# Shaping a minibinder interface against SsgB

This site on SsgB, a sporulation-specific cell division protein from Actinomycetota, posed a problem of mixed chemistry. Nonpolar side chains lay among charged ones across helix, strand and loop, and covering the former risked stripping water from the latter. All structures and binding effects described here were computed rather than measured, and may be mistaken.

Target sequence: MAQRSYDVVESVAMQLISSDASVLPVTAELSYRVSDPYTVRAVFTSPQSTSVWLLGRELLLQGMLADAEDPAGCGDVQVWRDEDPLFTLISLTGIEGSALLAAPSEPLERFLTATEQLVALGTESDRMEGEIAALIAALLTA

Starting minibinder, 86 residues: SNSKKKLTFEEVADIVSNNPEGLRAFMRIFEFIENLAKFQGDEAAENFAKSVLEKQDKEGVEVEMKPGETAYEYFRRLFEELERRR

Here is the predicted structure of the unmutated complex.
């Protein structure tokens, strides 16, 4: 009955950087489960709103090694290490506009390392195999 | 190399709608595809959807897709049909 629990959870204090350079504190609850092995769930909470994003795990890992000239990702999510390597930047673009988040790199690295210890990169499809197998079994049995 | 079970779209929808474990599995798979499309982009979602169809094919199931239909479009169409049947 623990199917809804997450296998890795990290709460990370981030800063939201607005286009006018104002800064707001944001808490990001990062969670990962082996049954959804490509994905990091991020719940960003500010005083005024909560926003849920599903982020690529590999995109985040690549972003830890990227820089501003060549950020990891395209489209709605981009990630790169700041000039100050203690911080990693996450750019999110939604229908209401874009947001730039500054995350401390160490807790982000800690979270991602814990996810890799549970599901190594390149083996993620093994975790979805149960759901895929159940679908295939239903199709074969009928 | 083996006989494949070839299913029309309507047959797939009928089977999945009448098999609770299969329906649950499909809904989890489709939720994952939708989240990939929303947050990582259509290419990531398509690659995963293709991998599901490829695994089905390797396990002996071939589904009928429309000409030019992508794997993601197929799964979305199946989801919409299952919702209509509920």
């Amino acid at each position: 009955m623990a199917q809804r629990s997450y296998d890795v959870v990290e709460s990370v204090a981030m800063q939201l950087i607005s286009s006018d350079a104002s800064v707001l504190p944001v808490t990001a609850e990062l969670s990962y489960r082996v049954s959804d092995p490509y994905t990091v769930r991020a719940v960003f909470t500010s005083p005024q709103s909560t926003s849920v994003w599903l982020l690529g795990r590999e995109l985040l890992l690549q972003g830890m090694l990227a820089d501003a000239e060549d950020p990891a990702g395209c489209g709605d999510v981009q990630v790169w290490r700041d000039e100050d390597p203690l911080f990693t930047l996450i750019s999110l673009t939604g229908i209401e506009g874009s947001a730039l988040l500054a995350a401390p790199s160490e807790p982000l690295e800690r979270f991602l390392t814990a996810t890799e210890q549970l599901v190594a990169l390149g083996t993620e499809s093994d975790r979805m195999e149960g759901e895929i197998a159940a679908l295939i079994a239903a199709l074969l049995t009928a | 190399s083996n006989s494949k079970k070839k299913l029309t779209f309507e047959e797939v929808a009928d089977i999945v709608s009448n098999n609770p474990e299969g329906l649950r599995a499909f809904m989890r798979i489709f939720e994952f595809i939708e989240n990939l499309a929303k947050f990582q982009g259509d290419e990531a979602a398509e690659n995963f959807a293709k991998s599901v169809l490829e695994k089905q094919d390797k396990e002996g199931v071939e589904v009928e897709m429309k000409p030019g239909e992508t794997a993601y479009e197929y799964f979305r169409r199946l989801f919409e049909e299952l919702e209509r049947r509920r």

The binder met the target mainly through its second and third helices. Each trial edited the current lead, the best design to that point, and was compared with it.

## 1. Arg28Met and Phe39Glu

Arg28Met and Phe39Glu replaced second-helix residues that had, respectively, formed a salt bridge with target Glu131 and rested against target Leu54. The pair seemed to hurt predicted binding severely and was dropped. No reliable complex emerged. A carboxylate beside a leucine was plausibly costly, although the edits were not separated.

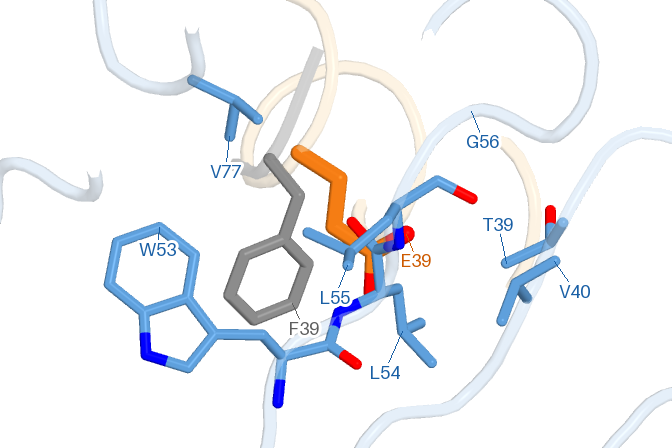
Phe39Glu on the earlier pose near target Thr39 and Leu54, with the old side chain gray, the new one orange and target residues blue. Each close-up shows one of several predicted models, with close polar atoms joined by dashes; the discussion ignores those that don't recur across predictions.

## 2. Arg28Ser and Val61Trp

Arg28Ser shortened the partner of target Glu131, while Val61Trp enlarged a strand residue touching target Leu140. Predicted affinity was roughly retained, and the starting design remained the current lead. The serine still touched Glu131, and the tryptophan covered target Leu139 and Leu140. Binder Arg24 took over the salt bridge, perhaps compensating for the lost arginine.

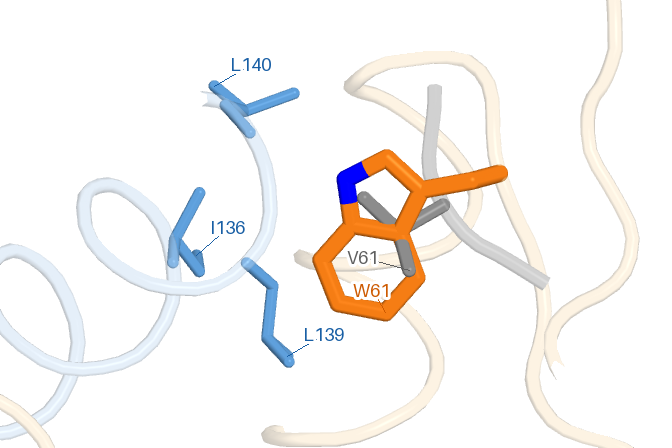
Val61Trp near target Leu139 and Leu140, with the old binder laid onto the new pose.

## 3. Leu36Ile and Gln40Lys

Leu36Ile and Gln40Lys altered two second-helix residues without steady target contacts. Together they improved modelled binding and were carried forward. Both new side chains lay against target Tyr38, and the lysine formed a salt bridge with target Glu58. Ring packing and charge pairing could each have contributed.

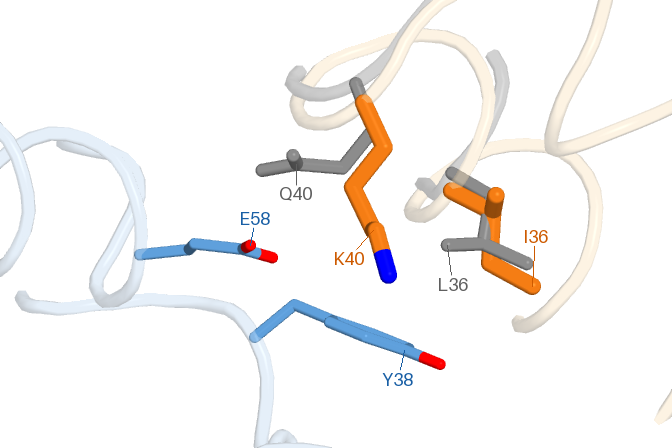
Leu36Ile and Gln40Lys near target Tyr38 and Glu58, overlaid on the new pose.

## 4. Asn35Tyr and Ile36Val

Asn35Tyr replaced a hydrogen-bond partner of target Asp36, and Ile36Val trimmed a contact with target Tyr38. The computed verdict was detrimental, so neither was kept. The new tyrosine touched target Asp36 and Leu54 without the hydrogen bond, while the valine still reached Tyr38. Poorer polar pairing or thinner packing may have outweighed a salt bridge gained between binder Lys55 and target Glu129.

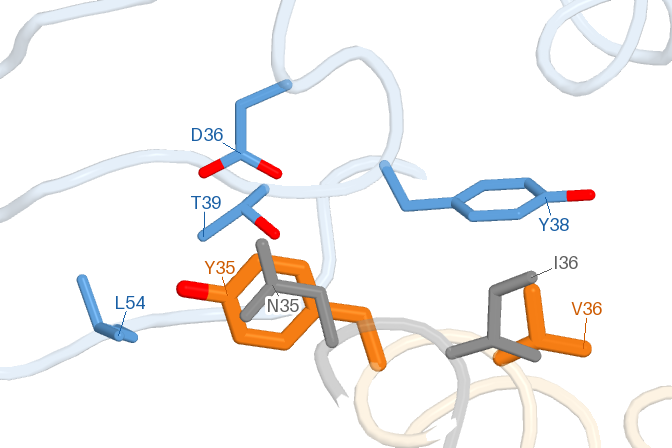
Asn35Tyr and Ile36Val near target Asp36, Tyr38 and Leu54.

## 5. Asn35Arg and Arg86Gln

Asn35Arg gave the partner of target Asp36 a positive charge, and Arg86Gln changed the binder's last residue, which had no steady contact. Binding was expected to be stronger, and this variant became the current lead. Despite the like charge of nearby target Arg33, the new arginine formed a salt bridge with Asp36 and a hydrogen bond to target Thr39. These bonds offered a plausible explanation, since the glutamine made no lasting contact, but neither edit was tested alone.

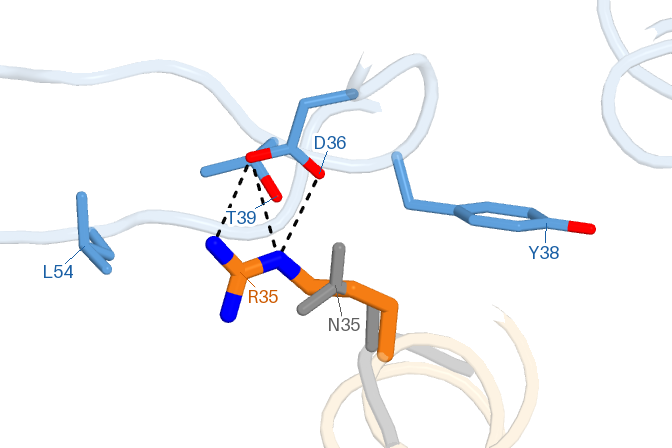
Asn35Arg near target Asp36, Tyr38 and Thr39.

## 6. Arg35His and Lys40Arg

Arg35His and Lys40Arg exchanged the salt-bridge partners of target Asp36 and Glu58. Following these edits, the target was predicted to be bound far worse, and both were discarded. The histidine hydrogen-bonded to target Asp36 and Thr39, the arginine paired with target Glu58 and Glu124, and binder Phe39 lost target Tyr38. Histidine, being mostly neutral, may have suited the aspartate less well.

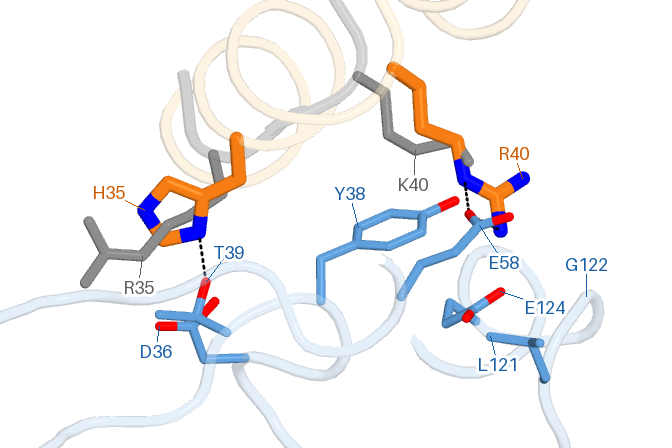
Arg35His and Lys40Arg near target Asp36, Glu58 and Glu124.

## 7. Arg35Asn and Ile36Leu

Arg35Asn and Ile36Leu restored the starting residues at positions contacting target Asp36, Thr39 and Tyr38. They greatly weakened predicted binding and were not kept. The asparagine offered Asp36 a hydrogen bond but no charge, while the leucine still touched Tyr38. The binder shifted, gaining some contacts but losing the hydrogen bonds from its Lys5 to the target's C-terminal backbone. Both the missing charge and these losses may have mattered.

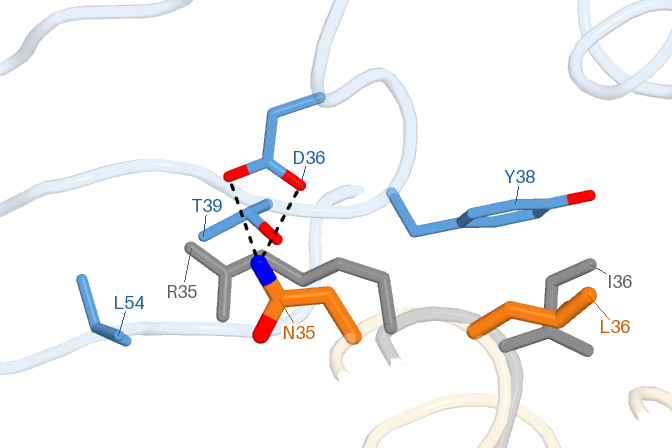
Arg35Asn and Ile36Leu near target Asp36, Tyr38 and Thr39.

## 8. Phe32Leu and Ile36Met

Phe32Leu removed a ring lying among target Pro37, Tyr38, Glu124, Ser125 and Met128, and Ile36Met changed another contact with Tyr38. The pair was judged essentially inconsequential for predicted binding, and the current lead stood. The leucine kept all those neighbours except Glu124, and the methionine still met Tyr38, suggesting that other sizeable nonpolar groups could serve here.

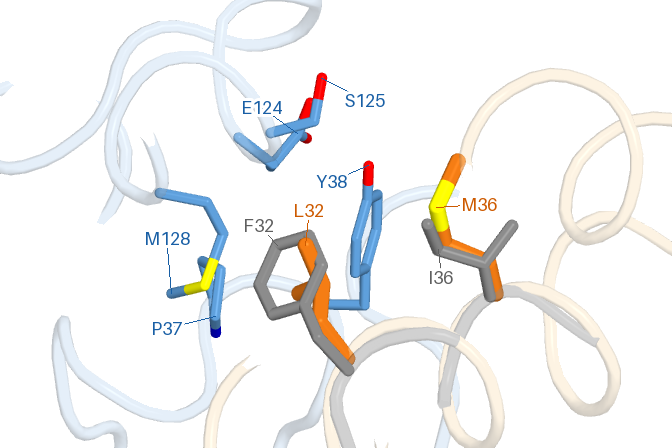
Phe32Leu and Ile36Met near target Pro37, Tyr38 and Met128.

## 9. Lys40Leu and Gln56Thr

Lys40Leu replaced the residue touching target Tyr38 and Glu58, while Gln56Thr shortened a third-helix contact with target Ile136. Expected binding was about on par with the current lead, which was kept. The leucine still met Tyr38 and the threonine Ile136. The Glu58 salt bridge therefore appeared dispensable, although one gained between binder Arg28 and target Glu131 may have masked its loss.

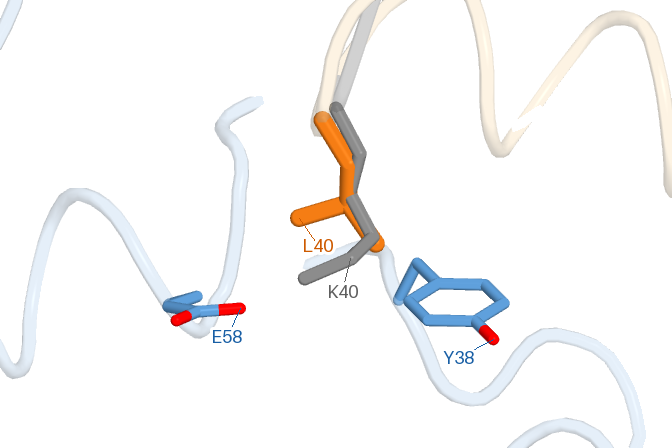
Lys40Leu near target Tyr38 and Glu58.

## 10. Phe32Val and Phe39Arg

Phe32Val shrank the residue between target Tyr38 and Met128, and Phe39Arg replaced a ring contacting target Tyr38, Thr39, Leu54, Leu55 and Gly56. The edits appeared to harm modelled binding badly and were rejected. The binder could not be placed with confidence. Lost nonpolar bulk and a charge on an uncharged patch were both plausible causes.

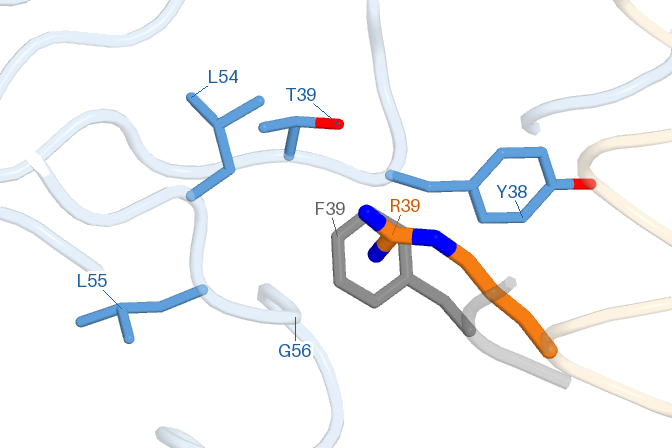
Phe39Arg on the earlier pose near target Tyr38, Leu54 and Gly56.

## 11. Ile36Asp and Phe39Tyr

Ile36Asp made a contact with target Tyr38 acidic, and Phe39Tyr added a hydroxyl to the ring against target Leu54. Predicted affinity diminished sharply, leaving the current lead in place. With no dependable pose to inspect, the cost of taking either polar group out of water remained only a possible explanation.

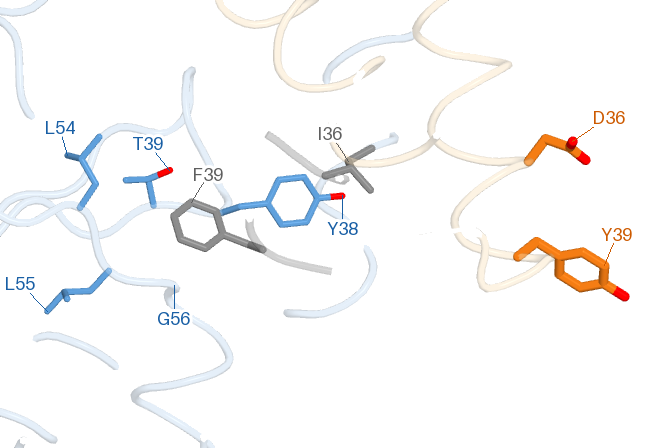
Ile36Asp and Phe39Tyr on the earlier pose near target Tyr38 and Leu54.

## 12. Arg35Asn and Lys40Arg

Arg35Asn and Lys40Arg changed the residues paired with target Asp36 and Glu58. They weakened computed binding by a wide margin and were dropped. The asparagine made only a hydrogen bond to Asp36, the arginine merely grazed target Tyr38 and Glu58, and binder Phe39 lost Tyr38. As in trial 6, losing the Asp36 salt bridge and disturbing the packing around Tyr38 may both have contributed.

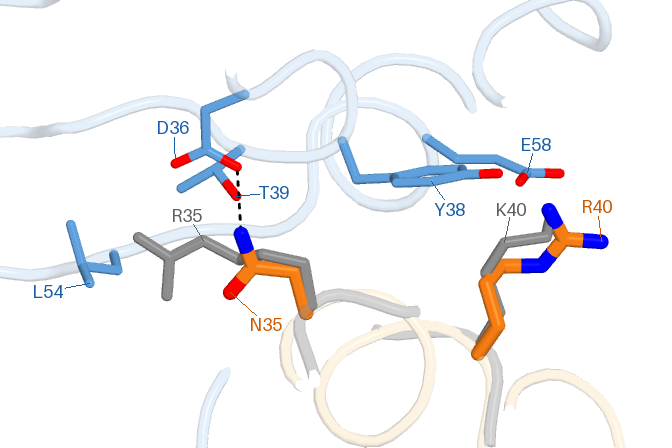
Arg35Asn and Lys40Arg near target Asp36, Tyr38 and Glu58.

## 13. Ile15Ser and Ile29Asn

Ile15Ser altered a first-helix contact with target Leu139 and Ala142, and Ile29Asn a second-helix contact with target Glu131, Ile132 and Leu135. The predicted effect was strongly detrimental, and neither was retained. The serine only brushed Ala142, and the asparagine Glu131. These polar groups probably left the nonpolar face of the target's last helix poorly covered.

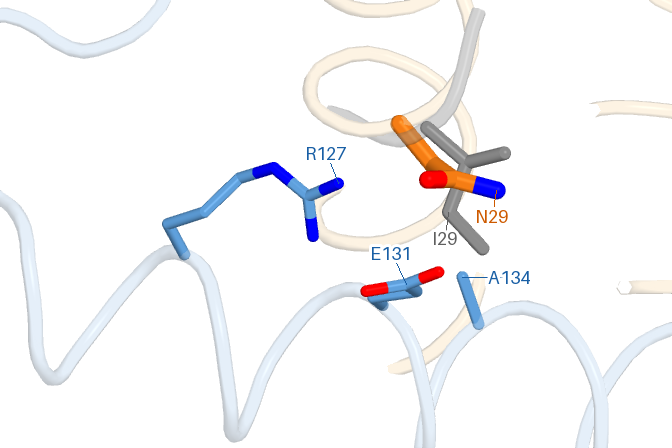
Ile29Asn near target Arg127, Glu131 and Ala134, overlaid on the new pose.

## 14. Asn19Phe and Glu59Ile

Asn19Phe changed a loop residue touching target Ala138, and Glu59Ile a third-helix residue touching target Ile136. Binding was expected to be far weaker than that of the current lead, which stayed. The binder shifted, neither new residue held a steady contact, and binder Arg28 lost its hydrogen bond to the backbone of target Ser35. The contacts did not reveal what caused the shift.

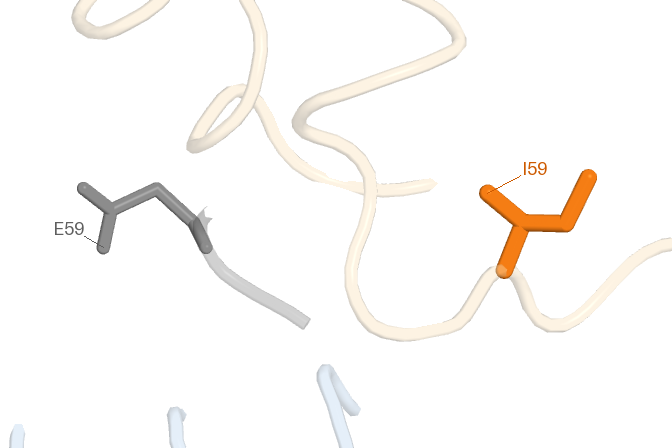
Glu59Ile overlaid on the new pose, with no target residue near enough to draw.

## 15. Phe48Asp and Glu59Phe

Phe48Asp replaced a third-helix ring resting on target Ser125 and Met128, and Glu59Phe changed a neighbour of target Ile136. After these edits, the target was predicted to be held much less well, so both were discarded. No trustworthy pose was found. A short carboxylate would probably cover methionine poorly, but the removal of binder Glu59, shared with trial 14, could also have mattered.

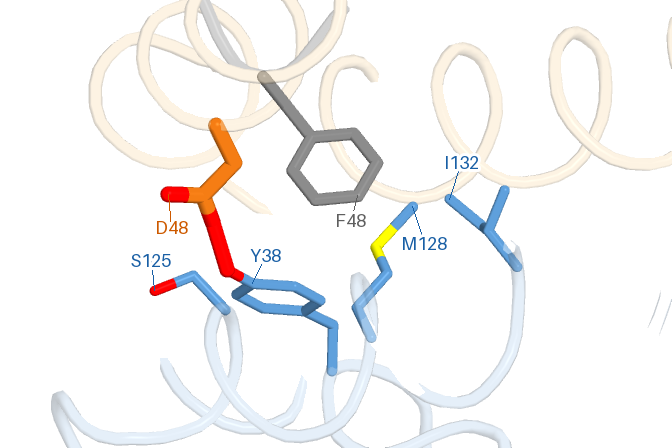
Phe48Asp near target Ser125, Met128 and Ile132.

## 16. Gly22Met and Lys55Tyr

Gly22Met added a side chain where the second helix scarcely reached target Leu135 and Ala138, and Lys55Tyr changed a third-helix contact with target Ile132. The pair seemed to matter little for predicted binding and was not adopted. The methionine met target Ala134 and Ala138, and the tyrosine spanned target Ile132 and Ile136. Contacts lost by binder Asn19 and Ala25 may have offset these gains.

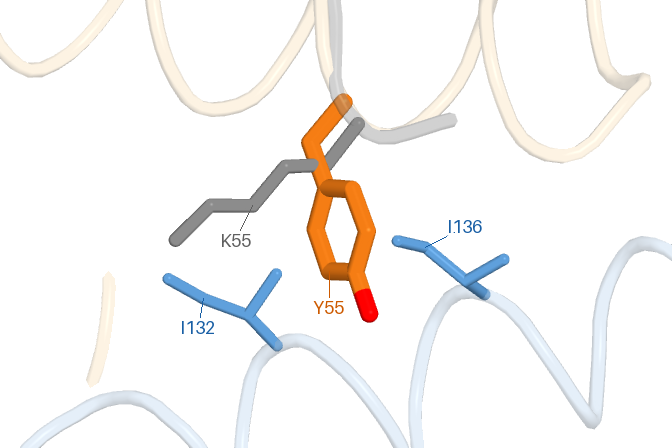
Lys55Tyr near target Ile132 and Ile136.

## 17. Asn19Asp and Gln56Asn

Asn19Asp charged the loop residue beside target Ala138, and Gln56Asn shortened a contact with target Ile136. Modelled affinity was approximately retained, and the current lead was unchanged. The aspartate only skimmed Ala138, and the asparagine target Ile136 and Leu139, suggesting that close packing at these positions contributed little.

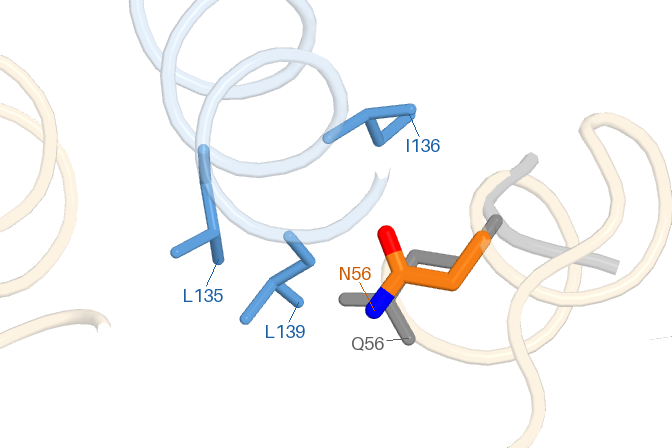
Gln56Asn near target Leu135, Ile136 and Leu139.

## The resulting design and the needs of the site

The best design overall came from trial 5 and carried Asn35Arg, Leu36Ile, Gln40Lys and Arg86Gln. It was predicted to bind far better than the starting design.

Final sequence: SNSKKKLTFEEVADIVSNNPEGLRAFMRIFEFIERIAKFKGDEAAENFAKSVLEKQDKEGVEVEMKPGETAYEYFRRLFEELERRQ

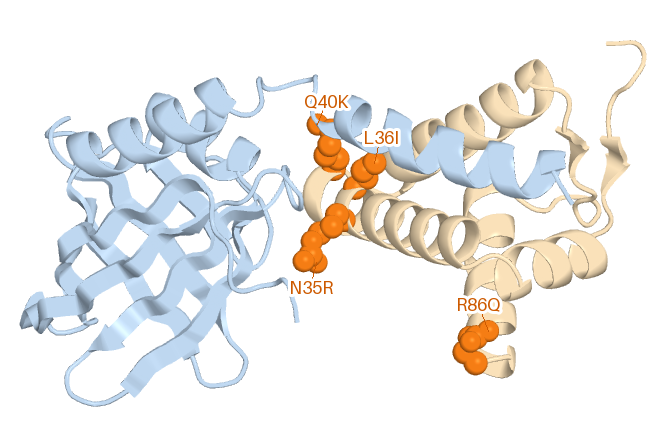
The final complex, with the target pale blue, the binder pale orange and side chains that differ from the start as orange spheres.

The predictions favored broad nonpolar coverage, though paired edits left individual roles inferred. Binder Ile15, Ile29 and Phe48 covered the target's helical surface from Ser125 onward, with binder Lys5 bonding to the terminal backbone. Binder Phe32, Ile36 and Phe39 surrounded target Tyr38, and leucine at 32 with methionine at 36 served about as well. Beside this cluster, the favored residue at binder position 35 was arginine, paired with target Asp36. Binder position 40 accepted lysine or leucine, and positions 22, 55, 56 and 61 tolerated the replacements tried.

The predictions disfavored variants that put polar or charged groups at binder positions 15, 29, 36, 39 or 48, gave up Arg35, or replaced Glu59 with a bulky nonpolar residue. They favored keeping the nonpolar contacts intact and meeting the target's loop aspartate with a long, positively charged side chain.